The binder covers a patch of nodulation protein S (NodS) from Rhodococcus where an acidic helix face meets loops bearing a glutamine and several nonpolar residues. The binder is a 114-residue nanobody, numbered sequentially rather than by an antibody scheme. Every structure and binding effect here is predicted by computation, not measured.

Target (possibly one domain of the protein): MSRMPDDYFTQMYAQNPDPWGFDERWYEHRKRNLTAAILPRARFRHAFEPGCSIGNLTTVLAPRCDRLLATDIVDSALVSARSRLERTPHPDVTFIHWALGDPWPDATFDLIVLSEVCYYLEPHALPRVLDDVAEHLTIDGVLLAAHWRHPVSDYPTTGDEVHNILSQHQALTRTARYEDPDLLLETFAPVGTKPKSVATIEGLVA

Starting design: QVQLVETGGGLVQPGGSLRLSCTASGFTFTDNVMTWYRQAPGKQRELVAVITGSSSYKNYTDSVRGRFTISRDNTKNMVYLQMNSLKPEDTAVYYCNVYNDDSWGQGTQVTVSS

The two are predicted to dock like this:
């Protein structure tokens, strides 16, 4: 599996504990709110968040989950994420060292969140990773994908190419999309049952 | 127009096996996700299994996982459901379907009874 070298991220966090400005930037606060709002259910049984960094999105997801597995490859980021979550009541968040491309946990999830992680993979490797995603989603599962749209010269691919590959993947069907000049934010269901809209589930339409 | 013909149902004792077949026509078979559904009397139709065009992804409802296997033969435009360790709860009419399509065949009856 081809992906960005681990040393790229380790060196970045060694110089700055929040190199992306997750705590300070309105852009990041707004993105987390959008990410939470696009999810079609108020609560998930078992969620998986690869690339959790210092835990900013994790704190938004945790109240909506019975269990949440959050991962990153930068140990200092995981330490920060654990500390952040200790200040907030939540039932079950586990942090481990893991990245897309590693062998998957022996578990299934009704929510998988791929926020700002897929463009670190070579584009030819992404379809196989998405096969793994579909295989680890429950039949009623939701995949959320959120990616920065501007090219970054160090990255193997772009957010737009990632979401193009997602939209064409036969194992997944798109259920929602938000797009602006900076961000693509989409939800998908594994193919199988036809997903019901939120309004349909709540009886607001037939 | 999509046409689907299910065969291979029958009466079988608990613990037995059946292999269902579905012949498909009227669409580009290799490009399409195929599914098996079942409907027991008085119940809503429920998903049993799904397979993508390349067979790279397969999935099953929890009640049949480990007992049923979906497969396809793209040279013959056929999809199959191998059903092992059958239980009375598996009794239903079984249908194949093209994912996201409203066309249905007649189905094939599977009855699991002592």
């Amino acid at each position: 599996m081809s992906r960005m070298p681990d040393d790229y991220f380790t060196q970045m966090y060694a110089q700055n504990p929040d190199p992306w400005g997750f705590d300070e930037r309105w852009y990041e606060h707004r993105k987390r709110n959008l990410t939470a709002a696009i999810l079609p259910r108020a609560r998930f049984r078992h969620a998986f968040e690869p690339g959790c960094s210092i835990g900013n999105l994790t704190t938004v997801l945790a109240p909506r989950c019975d269990r949440l597995l959050a991962t990153d490859i930068v140990d200092s980021a995981l330490v920060s994420a654990r500390s952040r979550l200790e200040r907030t009541p939540h039932p079950d968040v586990t942090f481990i060292h893991w990245a897309l491309g590693d062998p998957w946990p022996d578990a299934t999830f009704d929510l998988i969140v791929l926020s700002e992680v897929c463009y670190y993979l070579e584009p030819h490797a992404l379809p196989r990773v998405l096969d793994d995603v579909a295989e680890h989603l429950t039949i009623d599962g939701v995949l959320l994908a959120a990616h920065w749209r501007h090219p970054v010269s160090d990255y193997p691919t772009t957010g737009d190419e990632v979401h193009n590959i997602l939209s064409q993947h036969q194992a997944l069907t798109r259920t929602a999309r938000y797009e602006d000049p900076d961000l693509l934010l989409e939800t998908f269901a594994p193919v199988g049952t036809k997903p019901k809209s939120v309004a349909t589930i709540e009886g607001l339409v037939a | 127009q999509v046409q689907l013909v299910e065969t291979g149902g029958g009466l079988v004792q608990p613990g037995g096996s059946l292999r269902l077949s579905c012949t498909a026509s009227g669409f580009t078979f290799t490009d399409n996700v195929m599914t098996w559904y079942r409907q027991a009397p008085g119940k809503q139709r429920e998903l049993v299994a799904v397979i993508t065009g390349s067979s790279s992804y397969k999935n099953y409802t929890d009640s049949v996982r480990g007992r049923f296997t979906i497969s396809r033969d793209n040279t013959k435009n056929m999809v199959y459901l191998q059903m092992n360790s059958l239980k009375p709860e598996d009794t239903a009419v079984y249908y194949c379907n093209v994912y996201n399509d409203d066309s249905w065949g007649q189905g094939t009856q599977v009855t699991v009874s002592s």

Binder residues discussed below are numbered 100 or lower, and target residues higher. Initially, the binder's CDR2 loop spans the target's Ala134, Glu135, Gln170 and Ala171. CDR1 reaches Gln170 and Val191, CDR3 meets Val191 and Gly192, and framework Leu47 lies against Ile139, Gly192 and Thr193. Each mutant is built from and compared with the best so far, called the working design.

## Mutant 1: Ser56→Thr + Tyr57→Lys

In CDR2, Ser56 grazes the target's Asp131 and Glu135, while Tyr57 rests on Ala134, Glu135, Ala171 and Val191. The mutant is predicted to be strongly deleterious, and no reliable complex emerges. Despite the nearby acids, lysine may suit the two alanines poorly, though the threonine could also contribute.

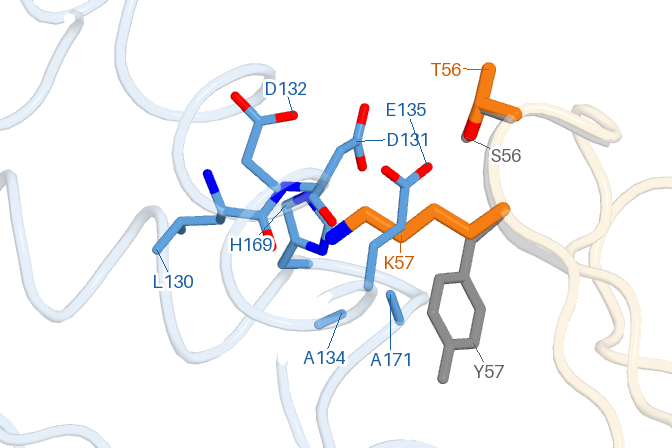
Ser56→Thr + Tyr57→Lys overlaid on the earlier pose near Asp131, Ala134, Glu135 and Ala171, with old side chains gray, new ones orange and target residues blue. The close-ups each come from a single predicted structure, whose polar contacts are dashed; only those that persist from model to model count as bonds in the text.

## Mutant 2: Asn59→Tyr + Tyr99→Asn

Asn59 of CDR2 brushes the target's Leu137 and Ile139, and Tyr99 of CDR3 covers Val191 and Gly192. Computed binding falls steeply, leaving the binder's placement uncertain. Crowding at 59 and lost nonpolar contact at 99 are both plausible causes.

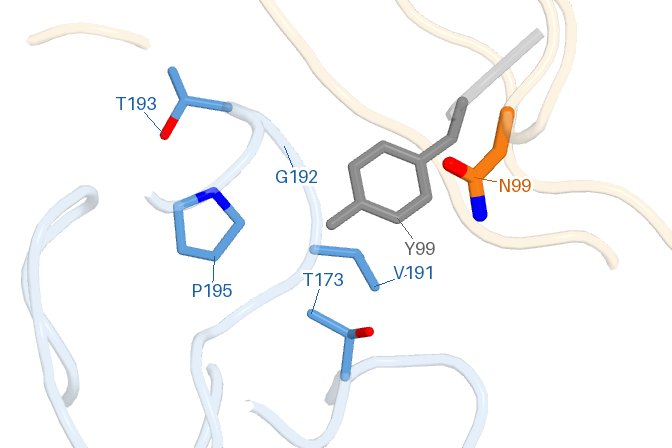
Tyr99→Asn overlaid on the earlier pose beside Val191, Gly192 and Thr193.

## Mutant 3: Gly53→Glu + Tyr57→Val

The backbone of CDR2's Gly53 hydrogen-bonds to the target's Gln170, and Tyr57 stretches from the helix to Val191. The calculation strongly favors this pair, which becomes the working design.

Glu53 keeps the backbone bond and also leans on Gln170. Val57 gives up Val191 but adds Asp131. New hydrogen bonds join Thr52 to Gln170, the Lys58 backbone to Glu135, and Asn59 to the Ala134 backbone, while CDR1 loses its Gln170 contacts. The smaller valine may let CDR2 settle closer, although neither substitution is tested alone.

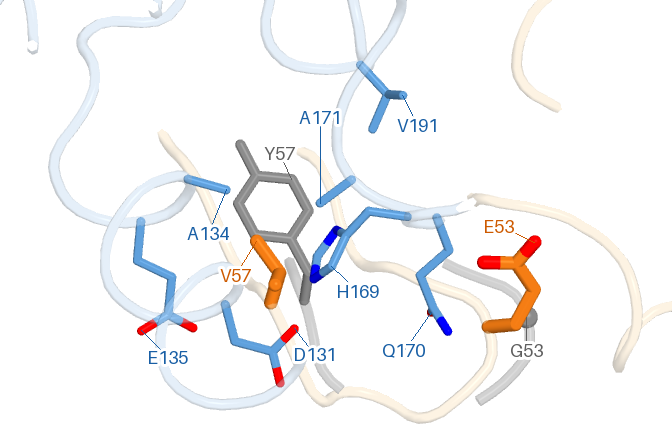
Gly53→Glu + Tyr57→Val with Asp131, Ala134, Glu135, Gln170 and Ala171.

## Mutant 4: Val57→Tyr + Asn59→Trp

Val57 sits against the target's Asp131, Ala134, Glu135 and Ala171, and Asn59 hydrogen-bonds to the backbone of Ala134 and Leu137. The mutant scores far below the working design and cannot be placed with confidence. Tyrosine is accommodated at 57 in the starting design, but two large rings together may prevent a close approach.

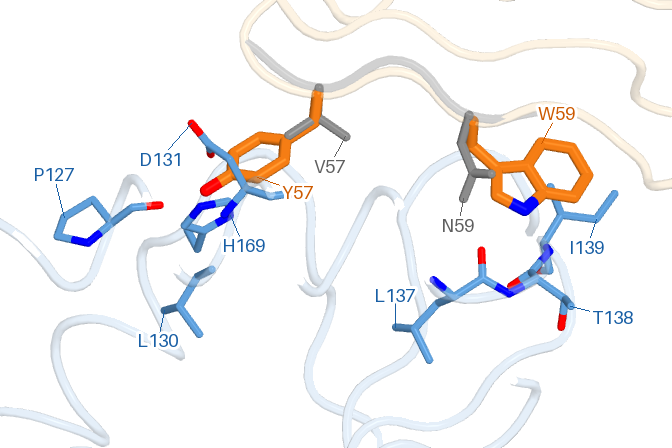
Val57→Tyr + Asn59→Trp overlaid on the earlier pose near Asp131, Leu137 and Ile139.

## Mutant 5: Val57→Arg + Tyr99→Asp

Val57 contacts the target helix and Ala171, while Tyr99 now covers Val191, Gly192 and Thr193. This is expected to be a much weaker binder, with no dependable binding geometry. Both substitutions put charges against partly nonpolar surfaces, where shedding water is probably costly.

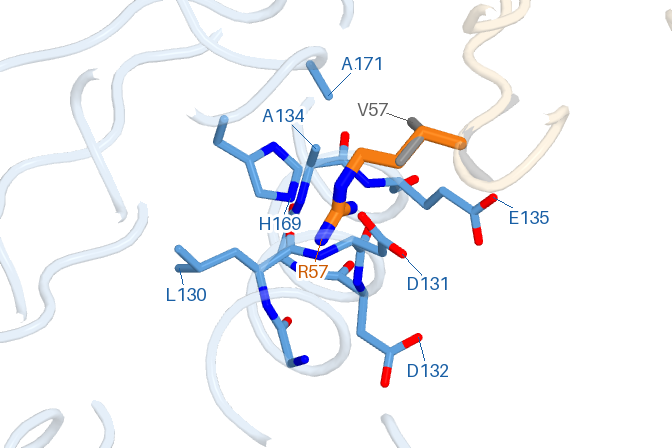
Val57→Arg overlaid on the earlier pose among Asp131, Ala134, Glu135 and Ala171.

## Mutant 6: Asn59→Gln + Asn100→His

Asn59 bonds to the target backbone at Ala134 and Leu137, and CDR3's Asn100 only skims Lys194. Computed binding goes down.

Gln59 preserves both bonds and reaches Pro190, His100 remains peripheral, and Tyr99 gains Lys194. However, Thr52 loses its Gln170 bond and Leu47 leaves Gly192. The longer amide might displace the binder a little, but the contacts do not establish a cause.

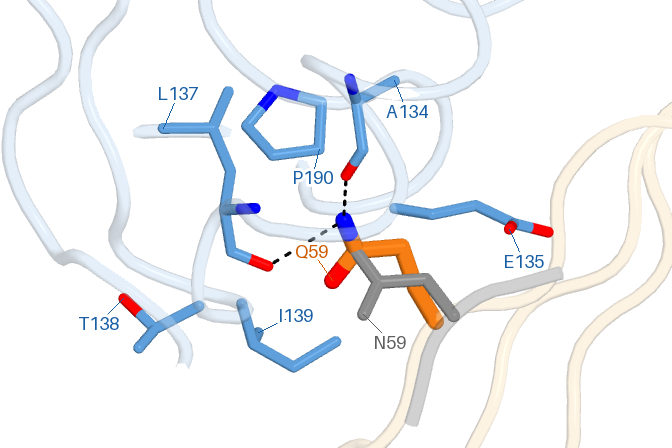
Asn59→Gln beside Ala134, Leu137 and Pro190.

## Mutant 7: Ser56→Ala + Val57→His

Ser56 lightly contacts the target's Asp131, Glu135 and Gln170, with Val57 seated beside it on the helix. The pair is disfavored by the calculation.

Ala56 makes no lasting contact, and His57 retains only Asp131 and Ala171. Tyr99 gains Lys194, but Val33 and Val50 lose Val191, and Leu47 loses Gly192. A poorer fit at 57 may loosen the surrounding interface.

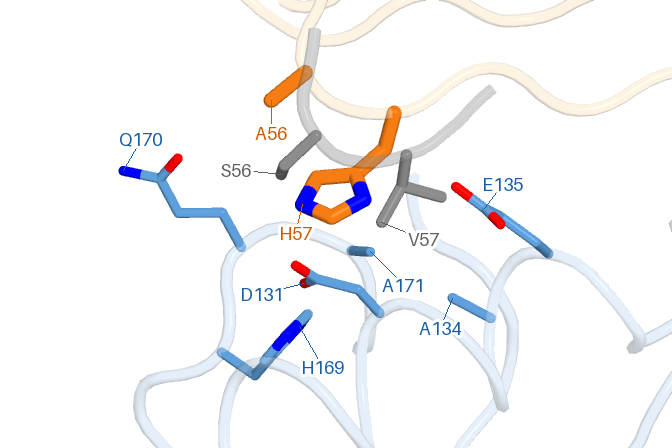
Ser56→Ala + Val57→His near Asp131, Ala134, Glu135 and Ala171.

## Mutant 8: Val57→Arg + Tyr99→Thr

The residues replaced are again Val57, on the target helix, and Tyr99, over Val191 to Thr193. The effect is predicted to be severely deleterious, without a trustworthy complex. All three mutants with a long cation at 57 fare badly, which casts suspicion on it, though each carries a second substitution.

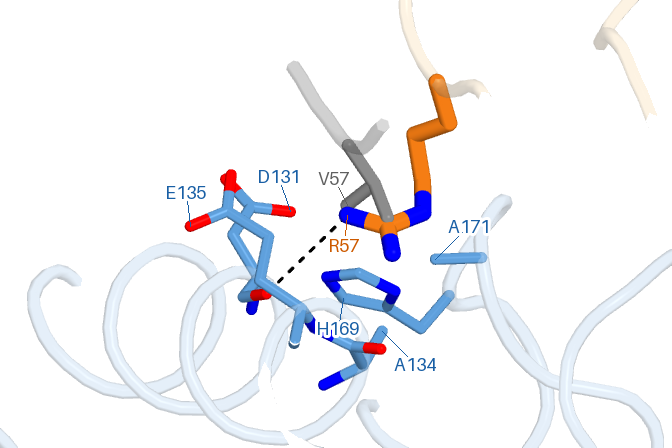
Val57→Arg among Asp131, Ala134, Glu135 and Ala171.

## Mutant 9: Glu53→Lys + Asn100→Val

Glu53 leans on the target's Gln170 and bonds to it through the backbone, while Asn100 lies at the fringe near Lys194. The change is predicted to be neutral, and the working design is kept.

Lys53 only grazes Gln170, and Val100 has no steady partner. Tyr99 gains Lys194, while the Thr52–Gln170 bond and Leu47–Gly192 contact disappear. Tolerance of a charge reversal suggests that the charge at 53 matters little. Mutant 6 loses the same two contacts, so they alone cannot explain its decline.

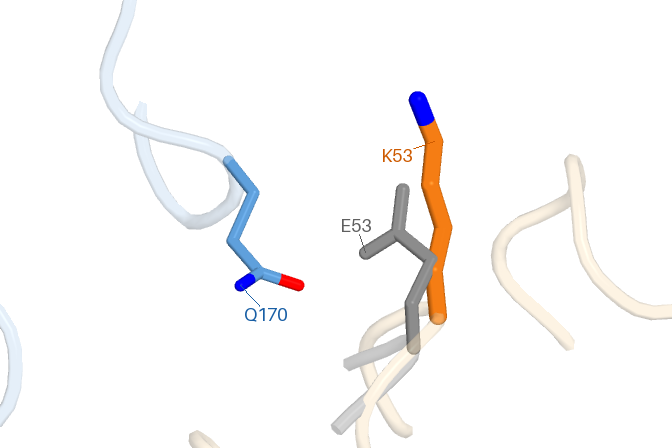
Glu53→Lys beside Gln170.

## Mutant 10: Ser56→Phe + Tyr99→Val

Ser56 has only glancing contacts with the target's Asp131, Glu135 and Gln170, whereas Tyr99 lies across Val191 to Thr193. The mutant scores above the working design and replaces it.

Phe56 merely brushes Glu135, and Val99 contacts Gly192. Ser55 gains backbone and side-chain hydrogen bonds to Gln170, while Thr52 loses its bond there and Leu47 and Val50 leave Gly192. The benefit may come from rearranging CDR2, since neither new side chain adds contact. Evidently 99 need not be aromatic.

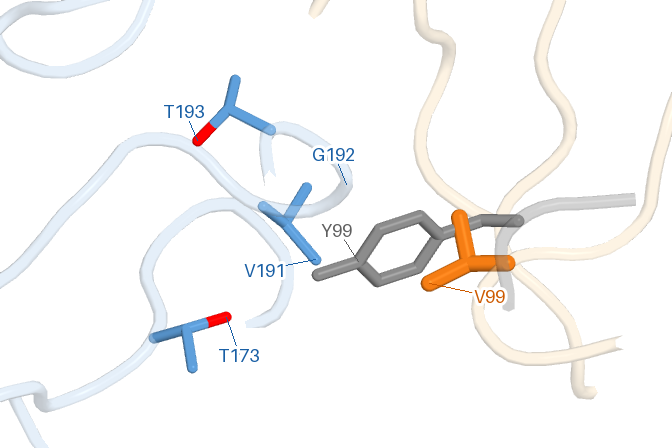
Tyr99→Val beside Val191, Gly192 and Thr193.

## Mutant 11: Phe56→Trp + Lys58→Arg

Both Phe56 and Lys58 now make only marginal contact with the target's Glu135. Computed binding drops sharply.

Trp56 reaches Arg128, Arg58 stays marginal, and Ser55 loses a hydrogen bond to Gln170. The larger ring might disturb the loop, but these modest changes do not account for so large a fall.

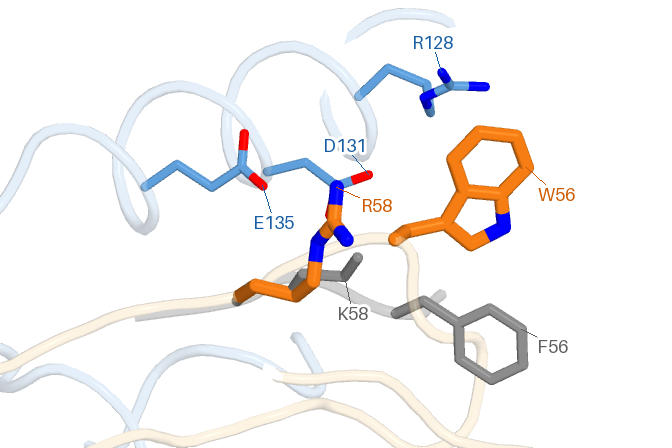
Phe56→Trp + Lys58→Arg with Arg128, Asp131 and Glu135.

## Mutant 12: Ser54→Tyr + Ser55→Gly

In the working design, each of these CDR2 serines hydrogen-bonds to the target's Gln170 through both backbone and side chain. The mutant is expected to be a weaker binder.

Neither new residue holds a steady contact, and Thr52 also leaves Gln170. Val57 regains Ala134 and the Lys58 backbone bonds to Glu135 again, but this apparently cannot offset releasing the glutamine.

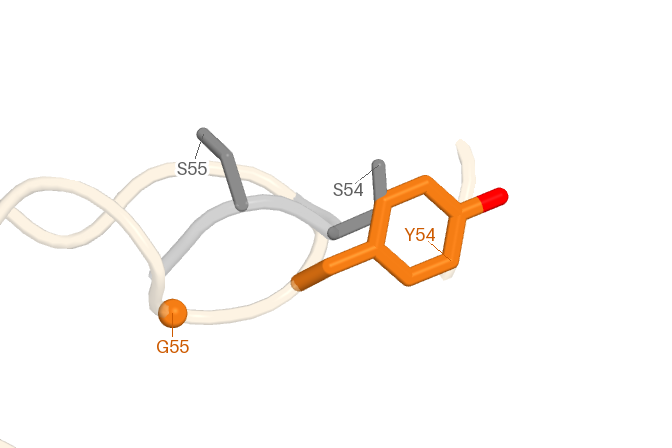
Ser54→Tyr + Ser55→Gly with the old binder overlaid on the new pose and no target residue close enough to draw.

## Mutant 13: Val33→Ser + Val99→Leu

CDR1's Val33 touches the target's Val191, and Val99 touches neighboring Gly192. The calculation heavily disfavors the pair and finds no convincing placement. Serine probably weakens the nonpolar contact with Val191. Leucine may also fit poorly, but size alone is an unlikely reason, since tyrosine is accommodated at 99.

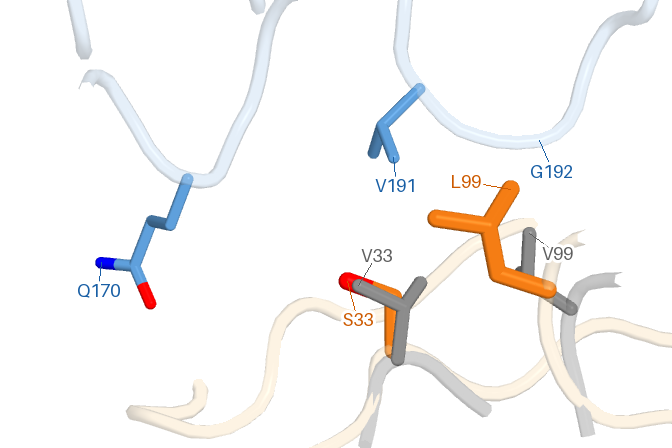
Val33→Ser + Val99→Leu near Gln170, Val191 and Gly192.

## Mutant 14: Thr52→Asp + Asn100→Gly

Thr52 nestles against the target's Gln170 and Ala171, while Asn100 just reaches Lys194. The mutant scores far lower, and its position on the target is unresolved. Because valine at 100 appears in a neutral mutant, burying a charge at 52 is the likelier problem, although glycine could also loosen CDR3.

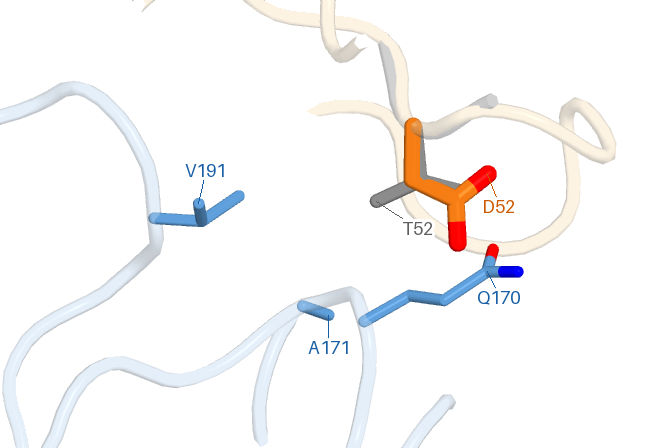
Thr52→Asp overlaid on the earlier pose near Gln170, Ala171 and Val191.

## Mutant 15: Ser54→Arg + Ser55→Arg

The two serines hydrogen-bond to the target's Gln170. Replacing them with arginines is predicted to be beneficial, and the mutant becomes the working design.

Arg54 keeps a backbone bond to Gln170 and lies along it. Arg55 reaches Pro127, Arg128 and Asp131, forming a salt bridge with Asp131 despite the nearby positive charge of Arg128. Val33 regains Gln170, Glu53 trades its packing there for a backbone bond, the Lys58 backbone bonds to Glu135, and Val50 loses Val191. Unlike mutant 12, this pair keeps hold of Gln170 while adding an ion pair, which plausibly explains the gain.

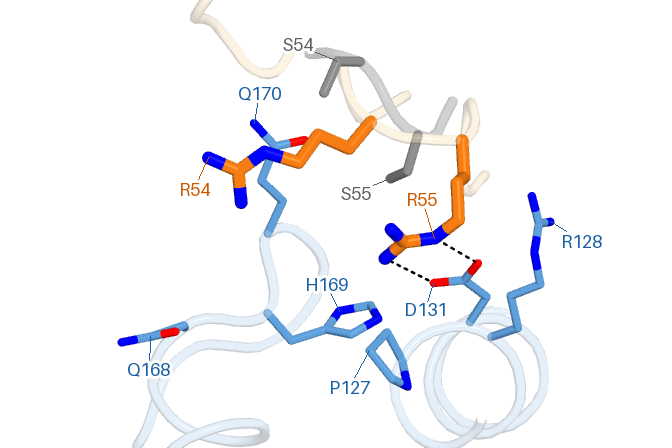
Ser54→Arg + Ser55→Arg with Pro127, Arg128, Asp131 and Gln170.

## The resulting design

The best design carries Gly53→Glu + Ser54→Arg + Ser55→Arg + Ser56→Phe + Tyr57→Val + Tyr99→Val. It scores far above the start, with a confidently modelled interface.

Final design: QVQLVETGGGLVQPGGSLRLSCTASGFTFTDNVMTWYRQAPGKQRELVAVITERRFVKNYTDSVRGRFTISRDNTKNMVYLQMNSLKPEDTAVYYCNVVNDDSWGQGTQVTVSS

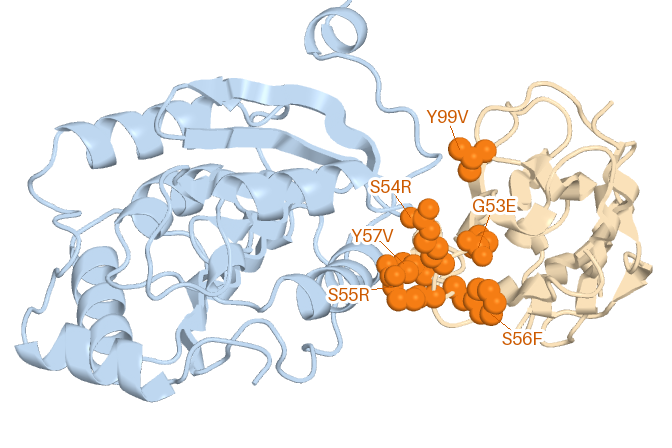
The final complex, with the target pale blue, the binder pale orange and side chains that differ from the start as orange spheres.

## What the target wants

The predictions favor a CDR2 that holds both the target's Gln170 and its acidic helix. That means a compact, uncharged residue at 52, backbone hydrogen bonds to Gln170 around 53 and 54, and arginine at 55 to reach Asp131. Small, nonpolar valine suits 57, letting the backbone of 58 approach Glu135, and asparagine at 59 bonds to the target backbone.

Around this core, the predictions favor nonpolar contacts: Val33 and Val99 against Val191 and Gly192, and Leu47 against Ile139. Phenylalanine is accommodated at 56, and the side chains at 53 and 100 appear less demanding.

The calculations argue against long cations at 57, aromatic rings at 59, aspartate at 52, small polar residues at 33 or 99, and the Trp56–Arg58 combination. Because every substitution is tested in a pair, these preferences remain inferences about individual positions.